The surface the binder covers runs along a helix near the C-terminus of a DUF861 domain-containing protein from Burkholderiales and spreads onto neighbouring loops. The binder is a helical miniprotein of 85 residues. Every structure and binding effect described here is a computational prediction, not a measurement.

Target sequence: MSESDCRGAAGPTYAQAERLDAAVFKGLDSIALKDDPIEPSWILEGQPHARSGCHSTNTDGWAATHVWECSGGRFRWHFGVEETVLILEGEVRVTDAKGRTQWLVPGTVAYFPTGTWWEWHIPQHVRKLSFNRRSVLPPARFLGRALGVLLRVFTRPTVPRLQPTIKETS

Starting binder: PTEEELREAYEKHKQIVADYLKNGDEIDLYYDVKELMKDFDDIDLIERSLAVLLIAAFSGNFTPQIYDAIQYLMDKLDEVKRRQQ

This is the structural model for those sequences.
């Protein structure tokens, strides 16, 4: 929902002149923010209220730049896309799967690899600029999961309730 | 949900994906998949619906919207499996 407000960016091929026409210049304060609820099952503590707004998408539609803010709380976050973050205001402590922590404060630039889980602890408030990018090539974990699903589906006995009805002889 | 409702959801999912592949970015694939699937927690439905998207992706249609829809259903699959353990 939230960061998906940037969907529908220009198609895959541009001449150079058309790429120049796709440039976007917006002050961050001019970007309207919309509620961007954190997945309820990811919330660990408090009632963090997230909002986000789209600055721009890249010309092939695989990446976007967003402004994001969130009130105090603690939650898990799965990075389904890789993301570079610049902290603009406030602070957040991020913790990786091995328990290593880092405080992100204004001026910090952070990079989060795709396919990773992080714990976010926001004491009061944080505001960030984010550049996120879907993987051009799916990471090995994604491909492994995809093949696993396909294998399970194609080796599972046919379930009549999920197949097109086949006319039966009386 | 009834067996018929699950079958109808799967057929509608296939239609949504087919419409996207035909009409491209005029269709908000993520929203349509999410709106359809939000009310279903059946693992077999979710996995078969994922398979439709994955086949499209591996058949040369690995677009941002196909990726987003796949990620939605993969996250949903994880959540449903977690609740059923």
């Amino acid at each position: 929902m939230s960061e998906s407000d940037c969907r529908g960016a220009a198609g895959p091929t541009y001449a150079q002149a058309e790429r120049l026409d796709a440039a976007v210049f917006k002050g961050l304060d001019s970007i309207a923010l919309k509620d961007d609820p954190i997945e309820p099952s990811w919330i660990l503590e408090g009632q963090p209220h997230a909002r986000s707004g789209c600055h721009s998408t890249n010309t092939d539609g695989w990446a976007a730049t967003h402004v994001w803010e969130c009130s105090g709380g603690r939650f898990r976050w799965h990075f389904g896309v890789e993301e570079t973050v610049l902290i603009l205001e406030g602070e957040v402590r991020v913790t990786d799967a091995k328990g290593r922590t880092q405080w992100l404060v204004p001026g910090t630039v952070a990079y989060f690899p795709t396919g990773t889980w992080w714990e976010w602890h926001i004491p009061q408030h944080v505001r960030k600029l984010s550049f996120n990018r879907r993987s051009v090539l799916p990471p090995a974990r994604f491909l492994g999961r995809a093949l696993g699903v396909l294998l399970r589906v194609f080796t599972r006995p046919t379930v009549p309730r999920l197949q097109p009805t086949i006319k039966e002889t009386s | 949900p009834t067996e018929e409702e699950l079958r109808e959801a799967y057929e509608k999912h296939k239609q949504i994906v087919a419409d996207y592949l035909k009409n491209g970015d005029e269709i908000d694939l993520y929203y349509d998949v999410k709106e359809l699937m939000k009310d279903f927690d059946d693992i077999d439905l979710i996995e078969r619906s994922l398979a439709v998207l994955l086949i499209a992706a591996f058949s040369g249609n690995f677009t941002p919207q196909i990726y987003d829809a796949i990620q939605y259903l993969m996250d949903k699959l994880d959540e449903v499996k977690r609740r059923q353990q």

Each design is compared with the baseline, the best binder so far, which at first is the starting binder.

## Design 1: position 48

Q: How does lysine in place of the binder's Arg48 rate as a modification to binding?

A: Neutral, most likely. In the third helix, arginine rests against the target's Val153 and Leu162, close to the like charge of its Arg156. Lysine keeps only the Val153 contact. Less repulsion may offset the lost packing, and the baseline stands.

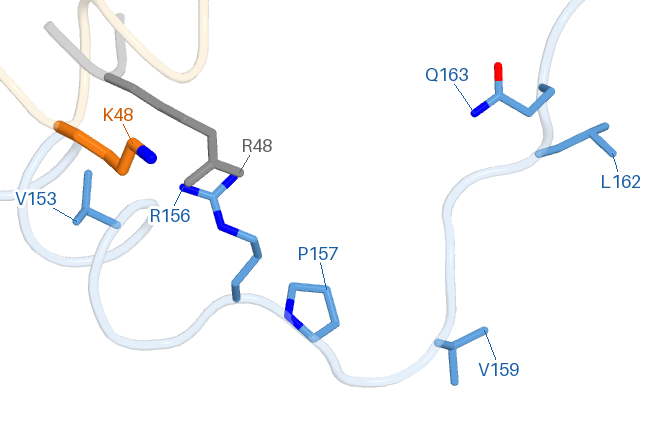
Lysine (orange) in place of Arg48 (gray), with the target's Val153, Arg156 and Leu162 in blue. These views use one predicted model apiece and draw its polar contacts as dashes; the discussion ignores those that don't recur across predictions.

## Design 2: position 6

Q: With valine in place of the binder's Leu6, is predicted binding increased, decreased or unchanged?

A: Essentially unchanged. Both side chains reach from the first helix to the target's Arg161, so the shorter one apparently suffices. Leucine stays.

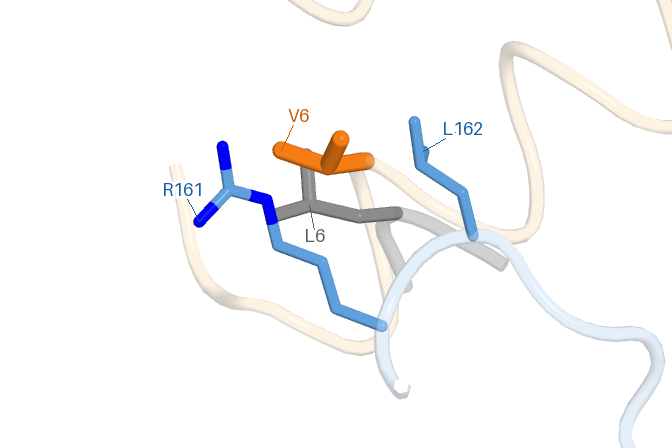
Valine in place of Leu6, with the target's Arg161 and Leu162.

## Design 3: position 44

Q: How would binding shift if the binder took on lysine in place of Asp44?

A: It would probably stay about the same. Aspartate, in the third helix, forms a salt bridge with the target's Arg156. Lysine loses the bridge but still lies against that arginine, and the binder shifts its pose. This charge pair seems dispensable, though the baseline keeps it.

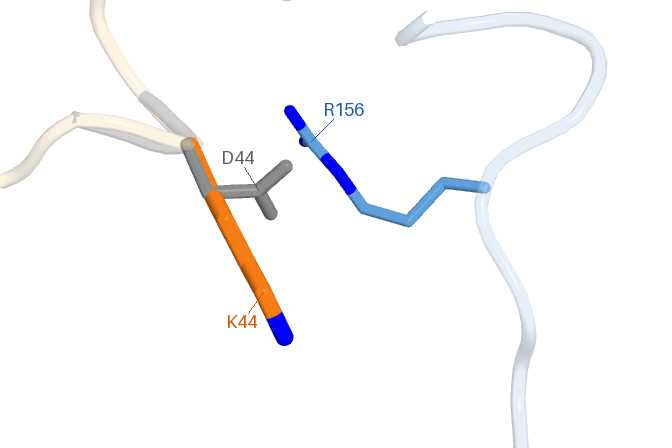
Lysine in place of Asp44 beside the target's Arg156, with the old binder laid onto the new pose.

## Design 4: position 82

Q: Would lysine in place of the binder's Arg82 tighten or loosen the predicted grip?

A: Neither, likely. Arginine, late in the fourth helix, only grazes the target's Ser41, and lysine makes no lasting contact. There is little to lose here, and the baseline is retained.

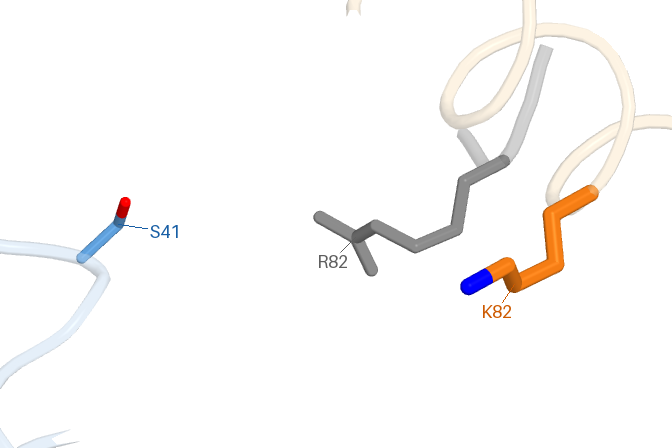
Lysine in place of Arg82, near the target's Ser41.

## Design 5: position 3

Q: How does tyrosine in place of the binder's Glu3 rate for binding?

A: Most likely neutral. This first-helix position trades contact with the target's Arg161 for contact with its Leu162, while the binder's Asp25 meets the target's Tyr14. These peripheral changes seem to matter little, so glutamate remains.

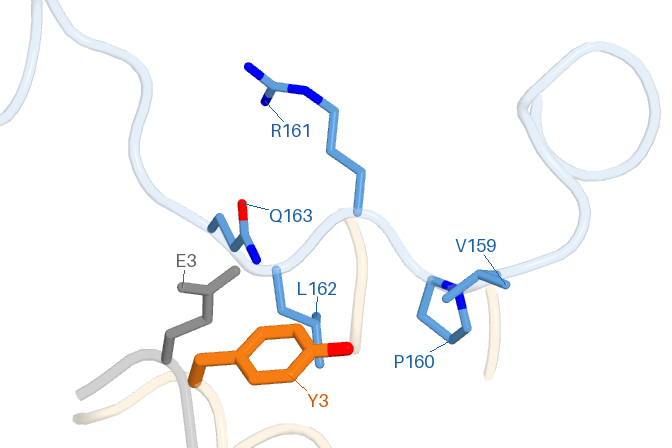
Tyrosine in place of Glu3, with the target's Arg161 and Leu162.

## Design 6: position 54

Q: Does methionine in place of the binder's Leu54 leave predicted binding increased, decreased or unchanged?

A: Decreased. From the third helix, both residues touch Ala146, Val149 and Leu150 on the target's helix, but the binder's nearby Phe58 loses the target's Leu143. Flexible methionine may fill this hydrophobic patch less firmly than branched leucine. It is not kept.

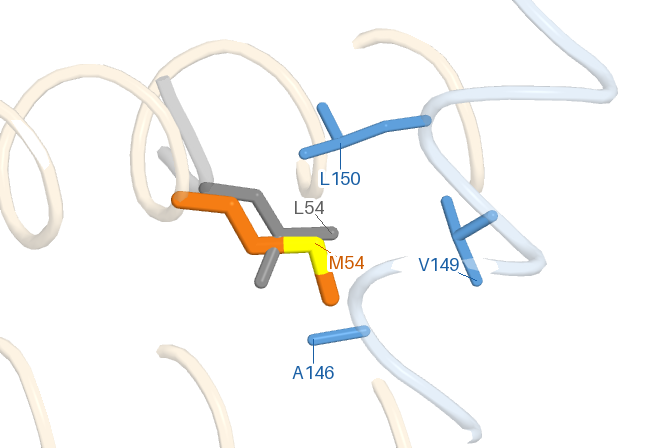
Methionine in place of Leu54, against the target's Ala146, Val149 and Leu150.

## Design 7: positions 51 and 67

Q: How would binding shift if the binder had serine in place of Ala51 and leucine in place of Tyr67?

A: It would likely weaken. Serine, in the third helix, still touches the target's Val153, but brings a hydroxyl to a nonpolar contact. In the fourth helix, tyrosine lies against the target's Trp62 and Arg134 and hydrogen-bonds to the backbone of its Gly80. Leucine keeps Trp62 and gains Phe142, but loses Arg134 and the hydrogen bond. Either substitution could be responsible, and both are dropped.

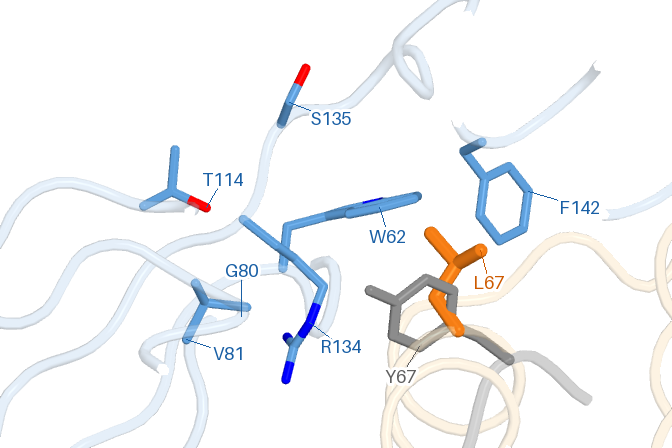
Leucine in place of Tyr67, with the target's Trp62, Gly80, Arg134 and Phe142.

## Design 8: position 62

Q: Would methionine in place of the binder's Phe62 tighten or loosen its hold?

A: Neither, the prediction suggests. From a loop, phenylalanine touches the target's Trp62, Pro138 and Phe142, whereas methionine touches only Trp62. The ring's extra reach apparently adds little, and the baseline is unchanged.

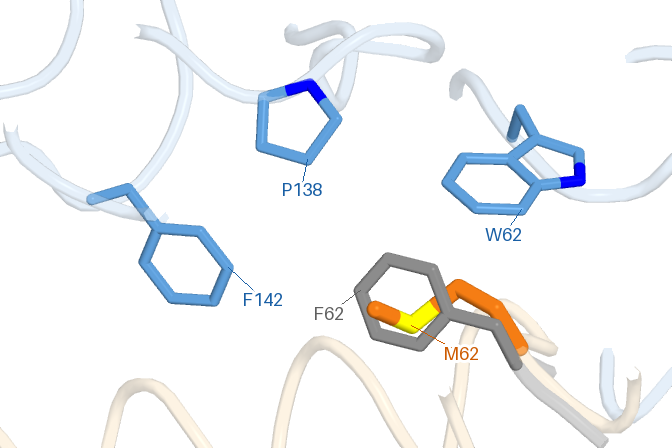
Methionine in place of Phe62, with the target's Trp62, Pro138 and Phe142.

## Design 9: positions 48, 54 and 79

Q: How do lysine in place of Arg48, tyrosine in place of Leu54 and aspartate in place of Glu79 rate together for the binder?

A: Beneficial, most likely. Tyrosine presents a broad, rigid ring to the same target residues, Ala146, Val149 and Leu150. Lysine again keeps the target's Val153, and aspartate, in the fourth helix, brushes its Ser41 and now Arg76. The binder's Phe62 and Tyr67 also reach the target's Val136, and Tyr67 gains a hydrogen bond to the backbone of the target's Ser135.

Lysine was neutral alone, which makes tyrosine a plausible contributor, but its effect cannot be separated from the others. All three enter the baseline.

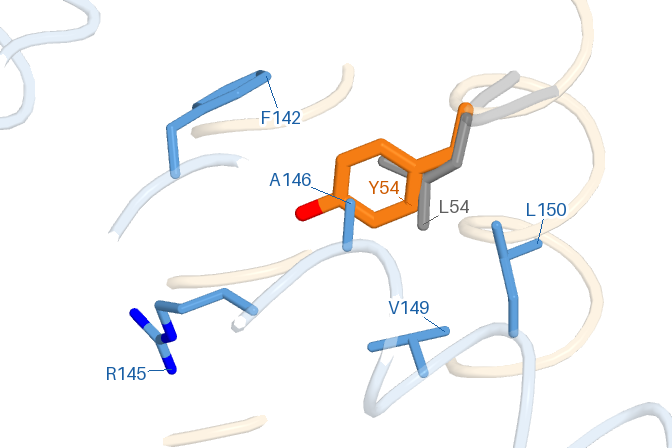
Tyrosine in place of Leu54, with the target's Phe142, Ala146, Val149 and Leu150.

## Design 10: position 71

Q: With glutamate in place of the binder's Gln71, is predicted binding increased, decreased or unchanged?

A: Increased. Glutamine, in the fourth helix, lightly touches the target's Gly80 and Phe142, and glutamate adds only a glancing contact with its His78. Elsewhere, the binder's Tyr54 and Ile70 settle against the target's Phe142, while the binder's Asp28 loses its salt bridge to the target's Arg7.

The direct contacts explain little, though a negative charge may suit this arginine-rich surface. Glutamate joins the baseline.

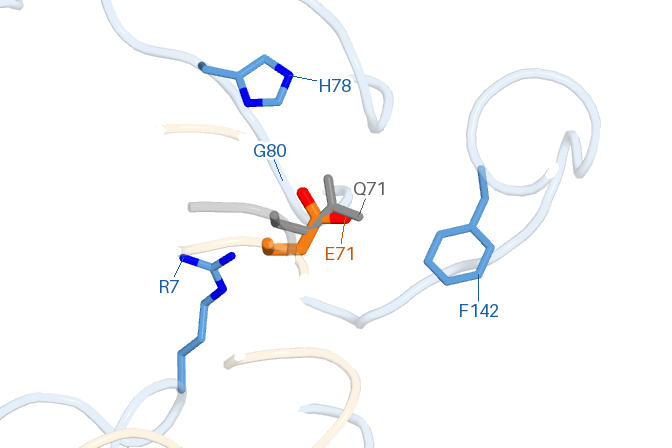
Glutamate in place of Gln71, with the target's His78, Gly80 and Phe142.

## Design 11: positions 10, 37 and 74

Q: How would binding shift if the binder took on phenylalanine in place of Tyr10, isoleucine in place of Met37 and glutamine in place of Met74?

A: It would likely weaken sharply. Positions 10 and 37, in the first and second helices, have no lasting target contact before or after. In the fourth helix, methionine lies against the target's Arg145, and glutamine keeps that contact and adds a hydrogen bond. The binder's Asp79 loses a hydrogen bond to the target's Trp42.

Position 74 is the obvious suspect, but the other substitutions could disturb the binder's own fold. None is kept.

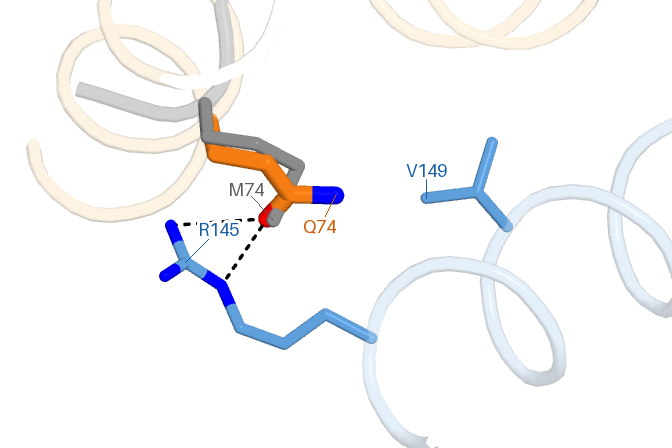
Glutamine in place of Met74, with the target's Arg145 and Val149.

## Design 12: positions 74 and 75

Q: Would glutamine in place of Met74, with asparagine in place of Asp75, tighten or loosen the binder's grip?

A: Loosen it, by prediction. Glutamine still rests on the target's Arg145. Next door, asparagine preserves aspartate's hydrogen bond to the target's His78 but loses contact with its Trp42. The pose shifts, and the binder's Asp79 again lets go of Trp42. Glutamine is common to this design and the previous one, which adds to the suspicion without settling it. The baseline holds.

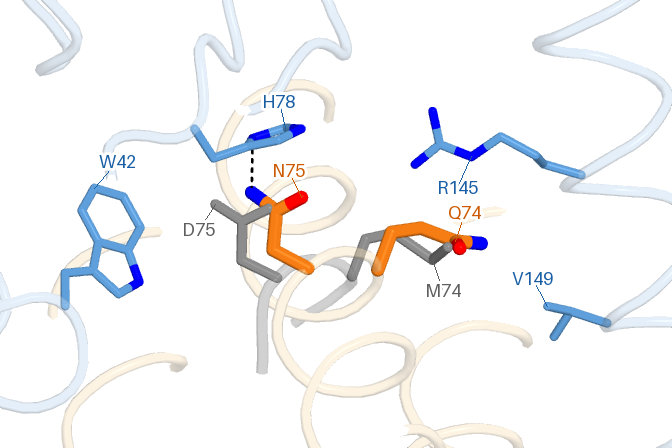
Asparagine in place of Asp75 and glutamine in place of Met74, with the target's Trp42, His78 and Arg145.

## Design 13: position 58

Q: How does leucine in place of the binder's Phe58 rate as a modification to binding?

A: Very harmful, most likely. From the third helix, phenylalanine covers the target's Leu143, Ala146 and Leu150, while leucine scarcely reaches Leu150. The binder's Tyr54 also leaves the target's Phe142. The smaller side chain probably leaves a gap in the hydrophobic centre of the interface, so phenylalanine stays.

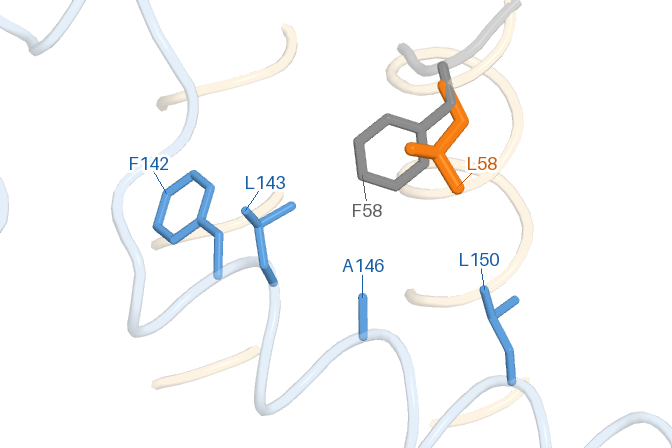
Leucine in place of Phe58, with the target's Leu143, Ala146 and Leu150.

## Design 14: positions 54 and 75

Q: With methionine in place of the binder's Tyr54 and tyrosine in place of its Asp75, is predicted binding increased, decreased or unchanged?

A: Greatly decreased. Methionine keeps the target's Ala146, Val149 and Leu150 but misses its Phe142. Tyrosine at position 75 touches the target's Trp42 and His78 without the hydrogen bond to His78, and the pose shifts. The result fits methionine's earlier showing at position 54, though either substitution may contribute. Both are discarded.

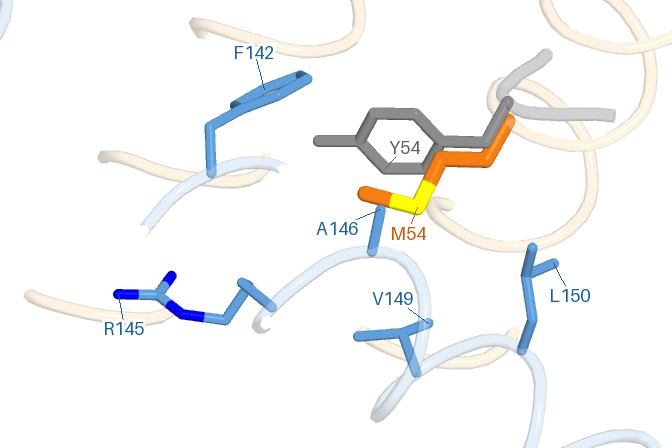
Methionine in place of Tyr54, with the target's Phe142, Ala146, Val149 and Leu150.

## Design 15: position 74

Q: How would binding shift with only glutamine in place of the binder's Met74?

A: It would probably weaken a great deal. Glutamine lies against the target's Arg145 and hydrogen-bonds to it, while the bond from the binder's Asp79 to the target's Trp42 disappears. This substitution alone is enough for a loss like that of design 11. The site seems to prefer a largely nonpolar side chain along the arginine's hydrocarbon stem, even over a hydrogen bond. Methionine is retained.

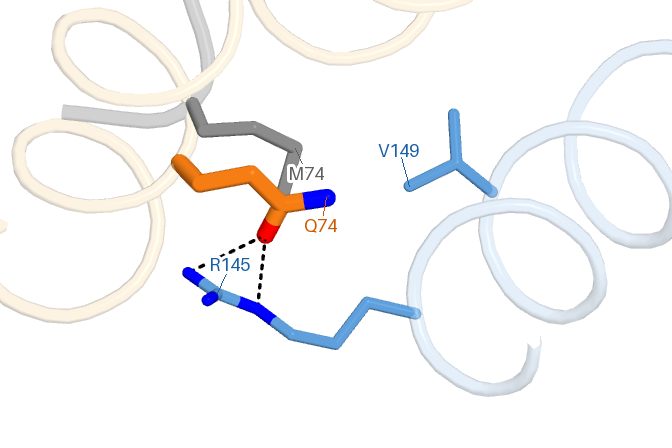
Glutamine in place of Met74, beside the target's Arg145 and Val149.

## Design 16: positions 4, 25 and 81

Q: Would leucine in place of Glu4, serine in place of Asp25 and glutamate in place of Lys81 tighten or loosen the binder's grip?

A: Loosen it considerably, in the prediction. Position 4, in the first helix, has no lasting target contact either way. Loop position 25 exchanges faint contacts with the target's Gly11 and Gln16 for one with its Ala10. In the fourth helix, position 81 trades repulsion from the target's Arg152 for a salt bridge with its Arg145, which looks favorable. Although the Asp79 bond to the target's Trp42 is lost again, the contacts offer no clear explanation. All three are dropped.

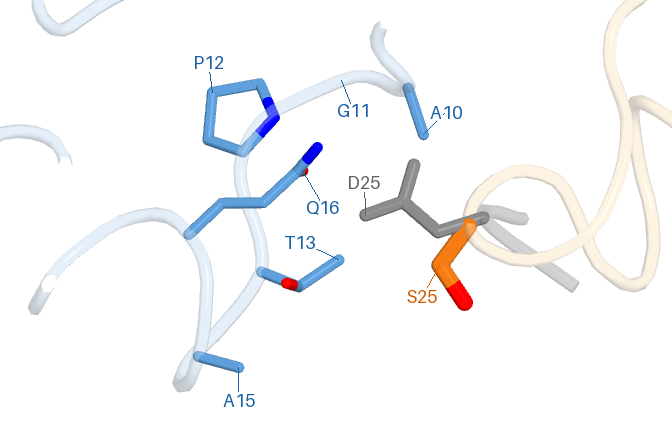
Serine in place of Asp25, with the target's Ala10, Gly11 and Gln16.

## Design 17: positions 74 and 75

Q: How do tryptophan in place of the binder's Met74 and asparagine in place of its Asp75 rate for binding?

A: Beneficial, most likely. Tryptophan keeps the target's Arg145 and extends to its Val149, plausibly because a large ring can cover both the arginine and the hydrophobic patch. Asparagine retains the hydrogen bond to the target's His78 and the contact with its Trp42. Neither substitution is tested alone, so the credit belongs to the pair, which enters the baseline.

The bond from the binder's Asp79 to the target's Trp42 vanishes here too, so its loss is a poor explanation for the earlier declines.

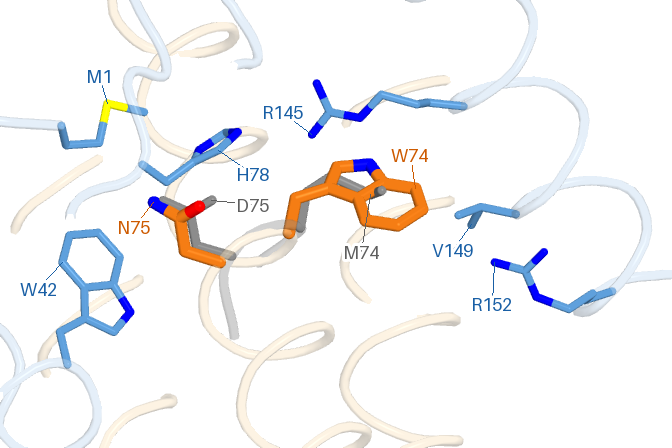
Tryptophan in place of Met74 and asparagine in place of Asp75, with the target's Trp42, His78, Arg145 and Val149.

## The resulting binder

Design 17 is the best overall, with a confidently modelled interface and predicted binding far better than at the start. It carries Lys48, Tyr54, Glu71, Trp74, Asn75 and Asp79.

Final binder: PTEEELREAYEKHKQIVADYLKNGDEIDLYYDVKELMKDFDDIDLIEKSLAVLYIAAFSGNFTPQIYDAIEYLWNKLDDVKRRQQ

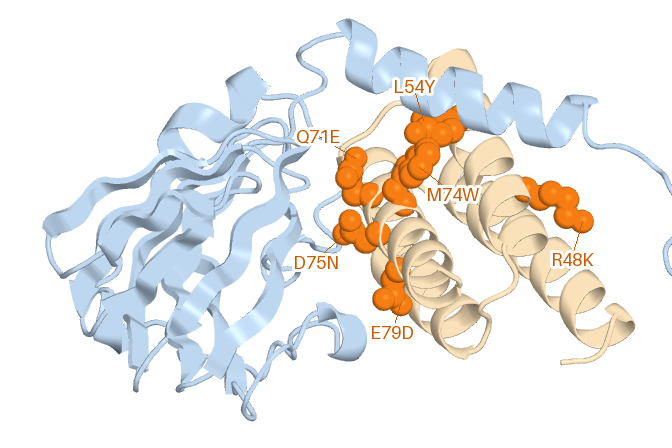
The final complex, with the target in pale blue, the binder in pale orange and the side chains that differ from the start as orange spheres.

## What the target wants

The predictions favor broad hydrophobic coverage of the target's helix from Phe142 to Phe154. The binder's Phe58 has the clearest support, and the best design surrounds it with Tyr54, Leu50, Ala51 and Ile55. Binder position 74 appears to need a large, mostly nonpolar side chain against the target's Arg145.

Beside this core, the favored design keeps Tyr67 against the target's Trp62 and hydrogen-bonded to loop backbone. It has a small polar residue at position 75, bonded to the target's His78, and glutamate at position 71, which in the final model forms a salt bridge with the target's Arg145. Binder positions 3, 6, 44, 48, 62 and 82 tolerate the substitutions tried.

The predictions argue against leucine at binder position 58, methionine at 54, glutamine at 74, and serine at 51 combined with leucine at 67. On this surface, they give no reason to trade well-fitted nonpolar packing for an extra hydrogen bond.